User: An aspartate on a helix of cytochrome b-c1 complex subunit 7, from Neoptera, has a nanobody loop gathered around it. That subunit is the target, and the nanobody is the binder.

Target sequence: MPIMKALASNVAVRRWAYNLSGFNKFGLHHDDVLQENDDVKEALRRLPAHKVDERSFRIIRAMQLSLQKIELPKEQWTKFEEDDRYLKPYLEEVIKEREEKEYWEKNYY

Starting binder: QVQLQESGGGLEQAGDSLRLSCAASGLTDSSYSAGWFRQAPGKEREFVAYIGWISGITYYTNSVKGRFTISRDNAKNTVYLQMNSLKPEDTAVYYCARYNAYSAGVNLGDGLYWGQGTQVTVSS

Predicted structure:
């Protein structure tokens, strides 16, 4: 194989690329650093209360570290396997809803 | 405009208690979580305690767990840090931070505010 080697290589490659991203060194998750737009803002409004508060904590900490130009100790970096894609399901639903609205507006107005 | 004013710092002996306050003015709504950070001489500023604005979830750095308690009074728009069983290692300038929970994306500074800091000194 090819199949077993490809699967192992895929995970190792993905973990390696994750650790090059930089945001994990400040204790951030992928979804904390999404580019702001109307879809992301709407998804954030839908997020459960505890997730909003957890996100705020990570961002405050990361901003303090960034201002001082330091990173968390390596043992505290966000790990690939522990990255919580907490916003993804909400963002996907928001985008789906917006695209459906735009389709109707384009084809029936 | 948003202003944060810390108070309550001072000189204490090891084992004593102290309560810090962070009063905020100019916040347009109550969507602000809060945190305390500290910076000892010659060291980097470090996280101490956090409290969320919605759920009230709290986080503490390991060295203060069980000794420090963060709380807030939303009516007074004030955040507190109760510091019990003080140690010389707690000597630092303590900074209050407030963050708008709905700030998004890479422009994170738009929702973050810092106080000027209050000195806490603990002698052995």
């Amino acid at each position: 194989m090819p199949i077993m080697k490809a699967l192992a290589s895929n995970v190792a490659v993905r973990r390696w690329a994750y650790n090059l991203s930089g945001f994990n060194k400040f204790g951030l998750h992928h979804d904390d650093v999404l580019q702001e737009n109307d879809d992301v803002k709407e998804a954030l409004r839908r997020l459960p209360a505890h997730k909003v508060d957890e996100r705020s904590f990570r961002i405050i900490r990361a901003m303090q570290l960034s201002l001082q130009k330091i990173e968390l100790p390596k043992e505290q970096w966000t790990k690939f396997e522990e990255d919580d894609r907490y916003l993804k399901p909400y963002l996907e639903e928001v985008i789906k809803e917006r695209e459906e609205k735009e389709y109707w507006e384009k084809n029936y107005y | 405009q948003v202003q944060l004013q810390e108070s309550g710092g001072g000189l204490e002996q090891a084992g004593d208690s102290l309560r810090l306050s962070c009063a905020a003015s100019g916040l347009t709504d109550s969507s602000y979580s809060a945190g305390w950070f500290r910076q000892a001489p010659g060291k980097e500023r470090e996280f101490v305690a956090y409290i969320g604005w919605i759920s009230g979830i709290t986080y503490y750095t390991n060295s203060v767990k069980g000794r420090f308690t963060i709380s807030r009074d939303n009516a007074k728009n004030t955040v507190y840090l109760q510091m019990n069983s003080l140690k010389p290692e707690d000597t630092a300038v303590y900074y209050c931070a407030r963050y708008n929970a709905y700030s998004a994306g890479v422009n994170l500074g738009d929702g973050l505010y810092w106080g000027q800091g209050t000195q806490v000194t603990v002698s052995s």

How do they fit together?

Expert: The structures and outcomes here are all computed, with each effect drawn from comparing predicted interfaces rather than from measurement. Numbering runs sequentially along each chain, without an antibody scheme.

The aspartate is target D53, which hydrogen-bonds with binder Y50, W53, I54 and S55 in CDR2. Further along the helix, target F57, I59, I60 and M63 offer a nonpolar surface to the binder's aromatic residues and CDR3 leucines. The binder's framework reaches target Q64, Q68 and I70.

User: The first step is G105I, in the binder's CDR3. What happens?

Expert: It ranks about the same as the start. The glycine only grazes target E36, whereas isoleucine rests against target L28, V33 and I59. Those nonpolar partners suit it, but the added contact brings no predicted advantage, and the edit is not kept.

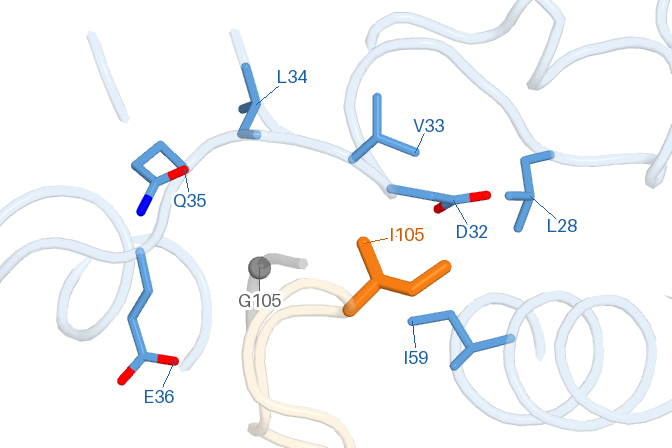
G105I near target L28, V33, E36 and I59, with the old side chain gray, the new one orange and target residues blue. Dashes in these pictures mark polar contacts in a single prediction; the discussion ignores those that don't recur across predictions.

User: What about S55K in CDR2?

Expert: It comes out far behind in the prediction. Binder S55 hydrogen-bonds to target D53 through both backbone and side chain, and with lysine the model cannot place the binder reliably. A positive charge looks suitable beside aspartate, but a long side chain probably cannot reproduce serine's close-range bond.

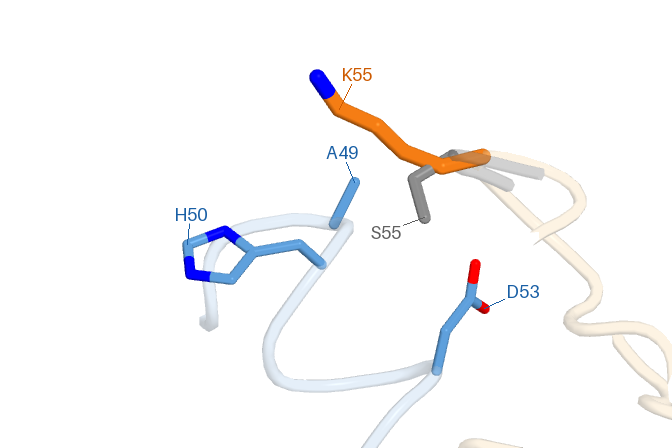
S55K beside target A49, H50 and D53.

User: And arginine there, S55R?

Expert: That also ranks far worse. The serine's bonds to target D53 again give way to an uncertain binding arrangement. Together, the lysine and arginine results suggest that a compact hydroxyl serves this spot better than a long, charged group.

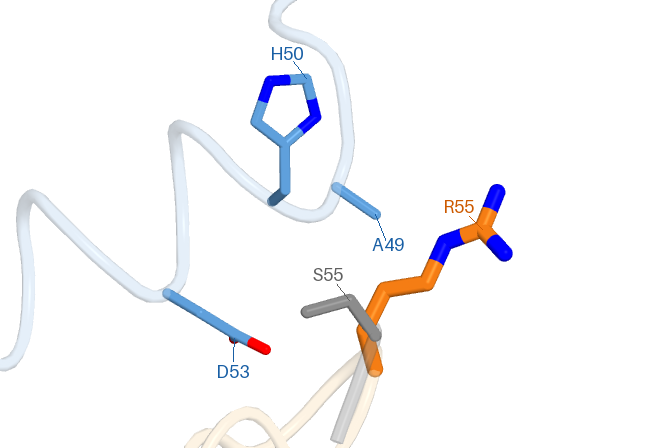
S55R with target A49, H50 and D53.

User: How does A101L fare in CDR3?

Expert: It is predicted to diminish binding sharply. The alanine just brushes target V52, R55 and S56, and the leucine variant has no dependable placement. Leucine's particular shape may fit poorly against the helix, though there are no new contacts to confirm that.

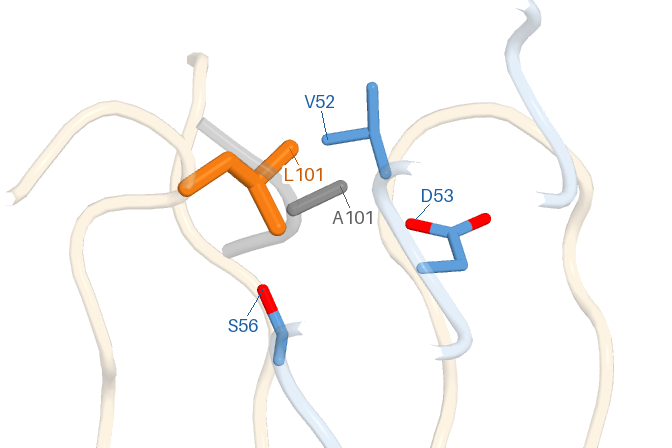
A101L near target V52, D53 and S56.

User: Back in CDR2, what does W53H do?

Expert: The ranking is essentially unchanged. Binder residue 53 hydrogen-bonds to target D53 through its backbone, whether it is tryptophan or histidine. The smaller ring seems to leave that geometry intact, and the starting binder remains the best design so far.

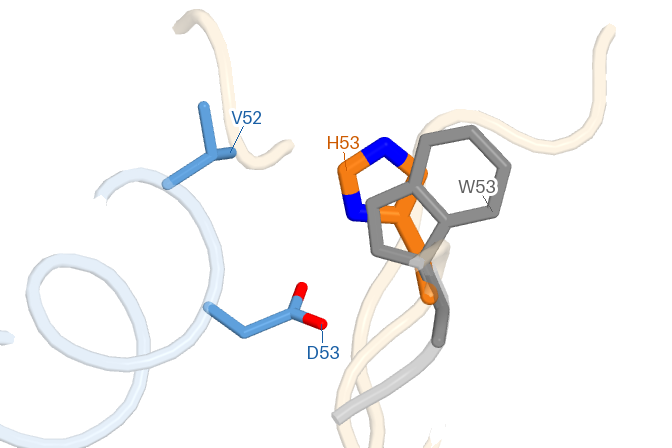
W53H next to target V52 and D53.

User: And histidine in CDR3, A101H?

Expert: It ranks worse. Alanine's light touch on target V52, R55 and S56 is replaced by a complex the model is unsure of. A flat, polar ring may be awkward to accommodate here.

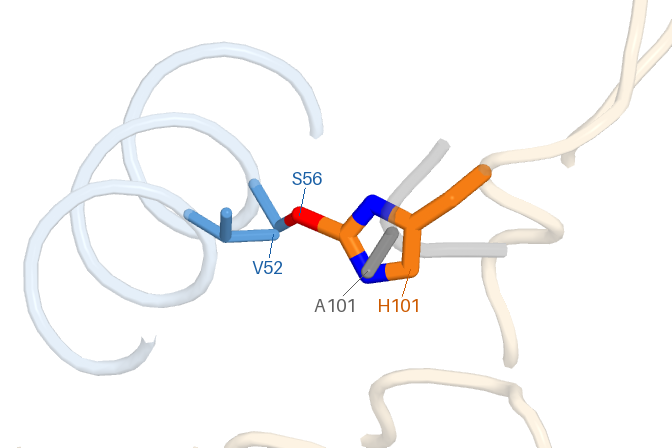
A101H near target V52 and S56.

User: What comes of G105Q?

Expert: It comes out level in the prediction. Glutamine lies against target E36, which glycine hardly reaches, and neighboring binder V106 gains contact with target I59 and M63. The loop apparently accepts a polar side chain without profiting from it, so the edit is set aside.

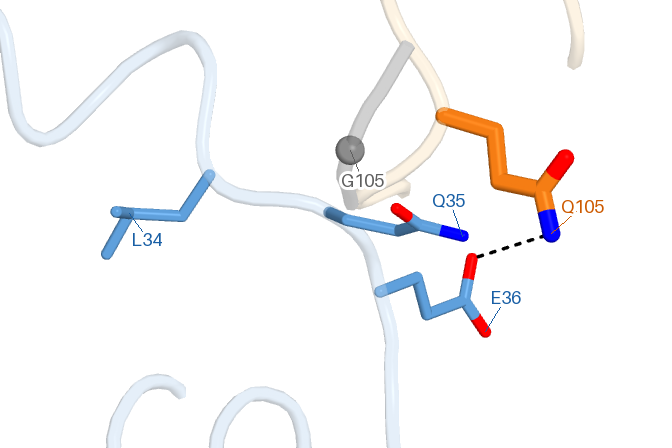
G105Q alongside target L34, Q35 and E36.

User: The next step is G52A in CDR2. What is the result?

Expert: It falls far behind in the prediction. Binder G52 makes only glancing contact with target D53, yet adding a methyl group leaves no trustworthy model of the complex. The loop may need the space or the backbone angles that glycine allows.

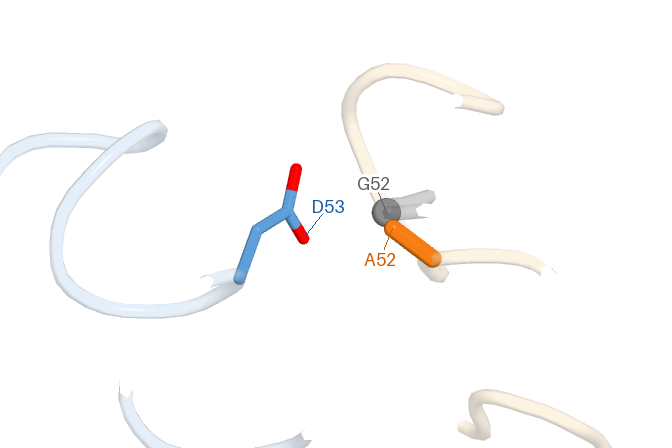
G52A beside target D53.

User: How about A101F?

Expert: Phenylalanine ranks much worse. Where alanine sits lightly by target V52, R55 and S56, the variant finds no convincing fit. As with leucine and histidine, side-chain shape is a plausible cause.

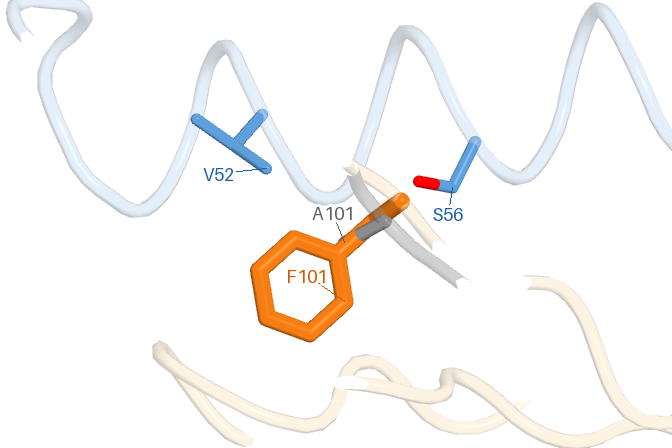
A101F with target V52 and S56.

User: What does L112R do, late in CDR3?

Expert: It is predicted to diminish binding. Binder L112 leans on target M63, a natural pairing of nonpolar side chains, while the arginine variant cannot be positioned with confidence. Bringing a charge onto that greasy patch is probably costly.

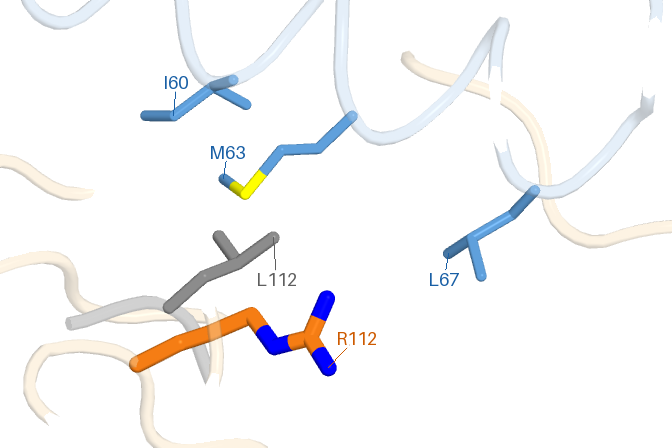
L112R near target I60, M63 and L67.

User: And I54G in CDR2?

Expert: It comes out ahead in the prediction and becomes the best design so far. Isoleucine touches target A49 and V52 and bonds through its backbone to target D53. Glycine gives up the packing but keeps the bond. Lost contact does not explain a gain, although a more flexible turn might settle better around the aspartate.

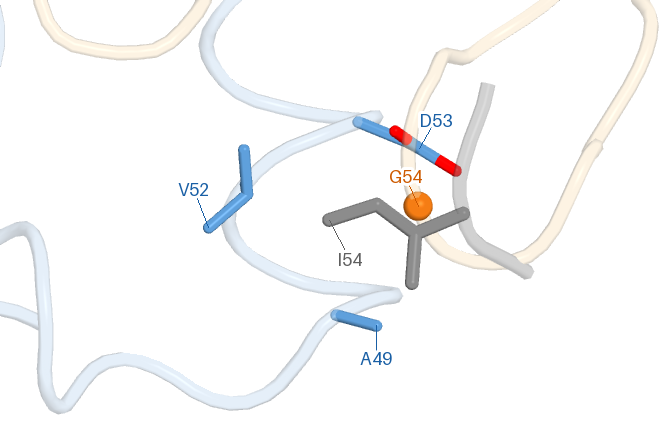
I54G by target A49, V52 and D53.

User: With I54G carried forward, what does G105S do?

Expert: It ranks on a par with the best design so far. Glycine skims target L34, Q35 and E36, while the serine variant makes a backbone hydrogen bond to target E36. Binder L108 also loses contact with target I59. Like the other edits here, it changes contacts without changing the ranking, and is dropped.

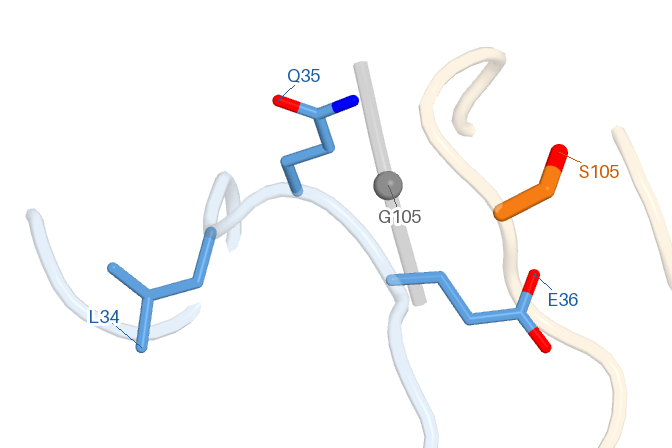
G105S near target L34, Q35 and E36.

User: What about Y99G in CDR3?

Expert: The prediction puts it far behind. Binder Y99 spreads across target S56, I59 and I60, whereas glycine keeps no lasting contact, and binder L108 comes away from target I59 too. The ring likely both covers this surface and supports nearby CDR3 packing.

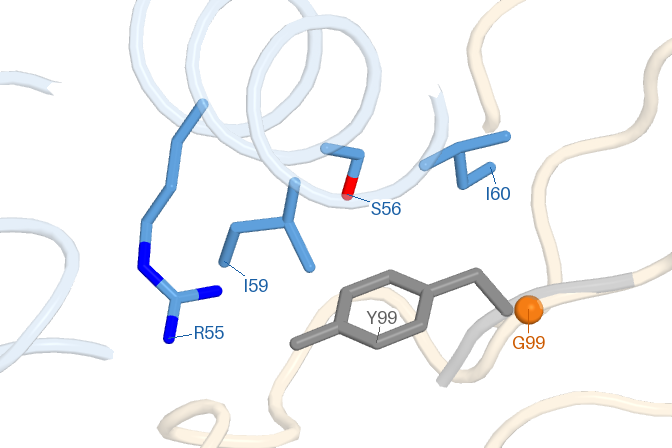
Y99G facing target R55, S56, I59 and I60.

User: How does A101I turn out?

Expert: It ranks about even, and is not adopted. In the I54G design, binder A101 makes a backbone hydrogen bond to target R55. Isoleucine keeps it and adds packing against target V52. Binder G105 gains a backbone-to-backbone bond with target D32, while binder L108 loses target I59.

Size alone therefore cannot explain this position, since isoleucine is as large as leucine. Its different branching may matter, or I54G may have changed the fit, as the other substitutions here were made without it.

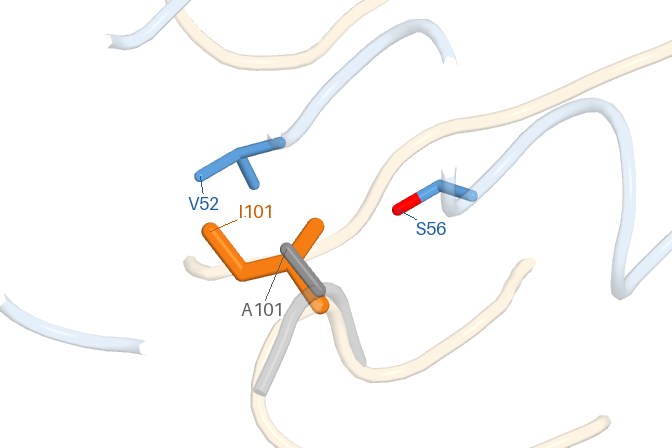
A101I beside target V52 and S56.

User: And L108W, also in CDR3?

Expert: There is no real change in rank. Tryptophan covers target I59 and M63 just as leucine does, while binder R45 loses its backbone hydrogen bond to target Q64. The patch seems to accept either hydrophobic side chain, and the leucine stays.

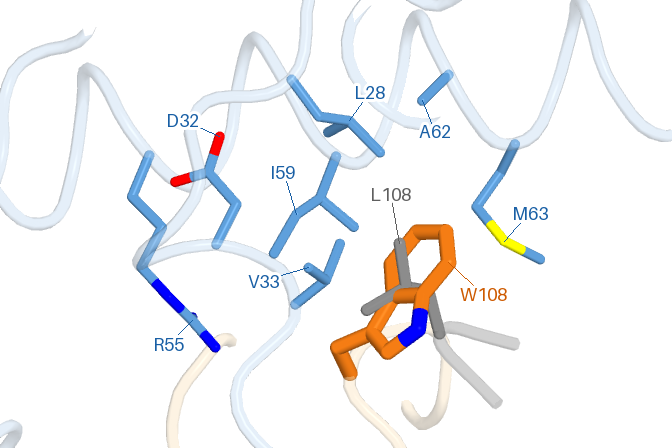
L108W among target L28, D32, V33, R55, I59, A62 and M63.

User: What happens with G56S in CDR2?

Expert: It is predicted to boost binding, so it joins I54G in the best design so far. Binder G56 makes a backbone hydrogen bond to target D53, while serine has no persistent target contact. The contacts do not account for the gain. An effect on the loop's shape is one possibility.

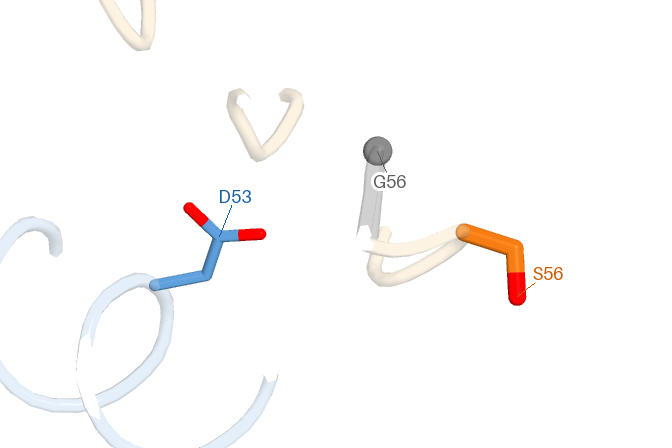
G56S near target D53.

User: On that design, how does W53R do?

Expert: It ranks far worse. Arginine keeps tryptophan's backbone bond to target D53 and adds a salt bridge to it, and binder I57 also comes against that aspartate. However, binder S55 loses its backbone bond to target D53 and its contact with target H50. The charge pair seems to disturb the surrounding loop, a cost that histidine apparently avoids.

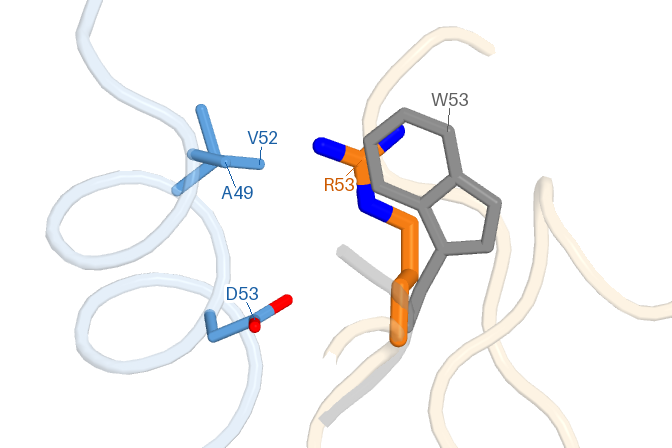
W53R with target A49, V52 and D53.

User: What about Y59W, at the end of CDR2?

Expert: It comes out a long way behind in the prediction. Binder Y59 sits against the aromatic ring of target F57, and with tryptophan the binder's position becomes uncertain. The larger ring system may not fit where tyrosine does.

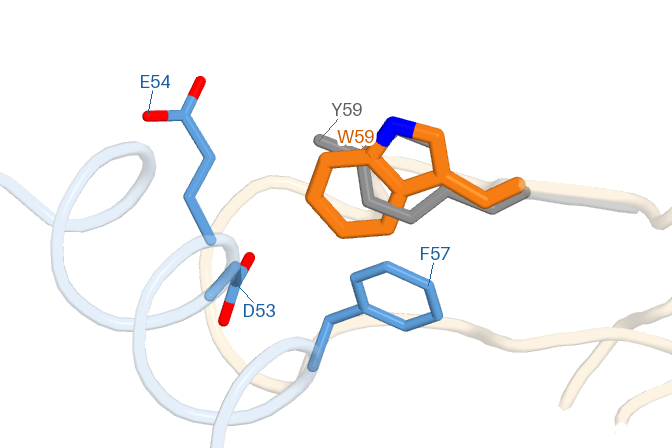
Y59W near target D53, E54 and F57.

User: And Y99D?

Expert: A large drop in binding is predicted. Tyrosine's cover over target S56, I59 and I60 is gone, and no reliable complex emerges. Aspartate, like glycine, lacks the broad ring, and its charge is probably unwelcome beside the target's isoleucines.

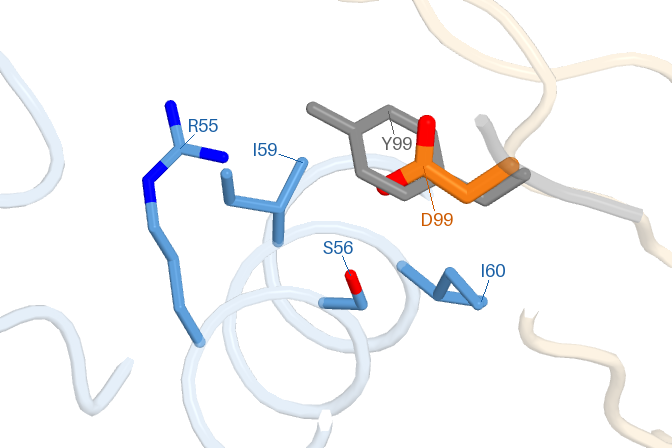
Y99D laid onto the earlier design's pose, with target R55, S56, I59 and I60.

User: Which design is best overall?

Expert: The one carrying I54G/G56S. It ranks far better than the start, and its predicted interface is moderately confident.

Final binder: QVQLQESGGGLEQAGDSLRLSCAASGLTDSSYSAGWFRQAPGKEREFVAYIGWGSSITYYTNSVKGRFTISRDNAKNTVYLQMNSLKPEDTAVYYCARYNAYSAGVNLGDGLYWGQGTQVTVSS

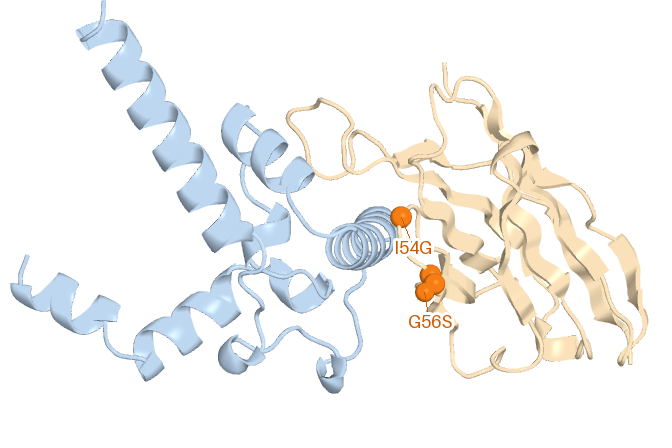
The whole final complex, with the target pale blue, the binder pale orange and side chains that differ from the start as orange spheres.

User: So what does this target want from a binder?

Expert: The predictions favor a compact CDR2 turn around target D53, with backbone hydrogen bonds from binder W53, G54 and S55, plus the side-chain bond from S55. They prefer glycine at binder positions 52 and 54 and serine at 55 and 56, while histidine can stand in at 53.

Along the helix, they favor aromatic and nonpolar cover: binder Y99 over target S56, I59 and I60, binder Y59 against target F57, and binder L112 on target I60 and M63. Binder position 108 takes leucine or tryptophan, 101 takes alanine or, alongside I54G, isoleucine, and 105 tolerates varied side chains without benefit. Binder Y50, Y102 and the framework contacts persist, but no edit tests them.

The predictions disfavor long positive side chains at binder positions 53 and 55, even with an aspartate so close. They also argue against charge at 99 or 112, removing the ring at 99, enlarging 52 or 59, and leucine, histidine or phenylalanine at 101. At this site, they favor preserving the fit around target D53 and the nonpolar surface beside it over simply adding contacts.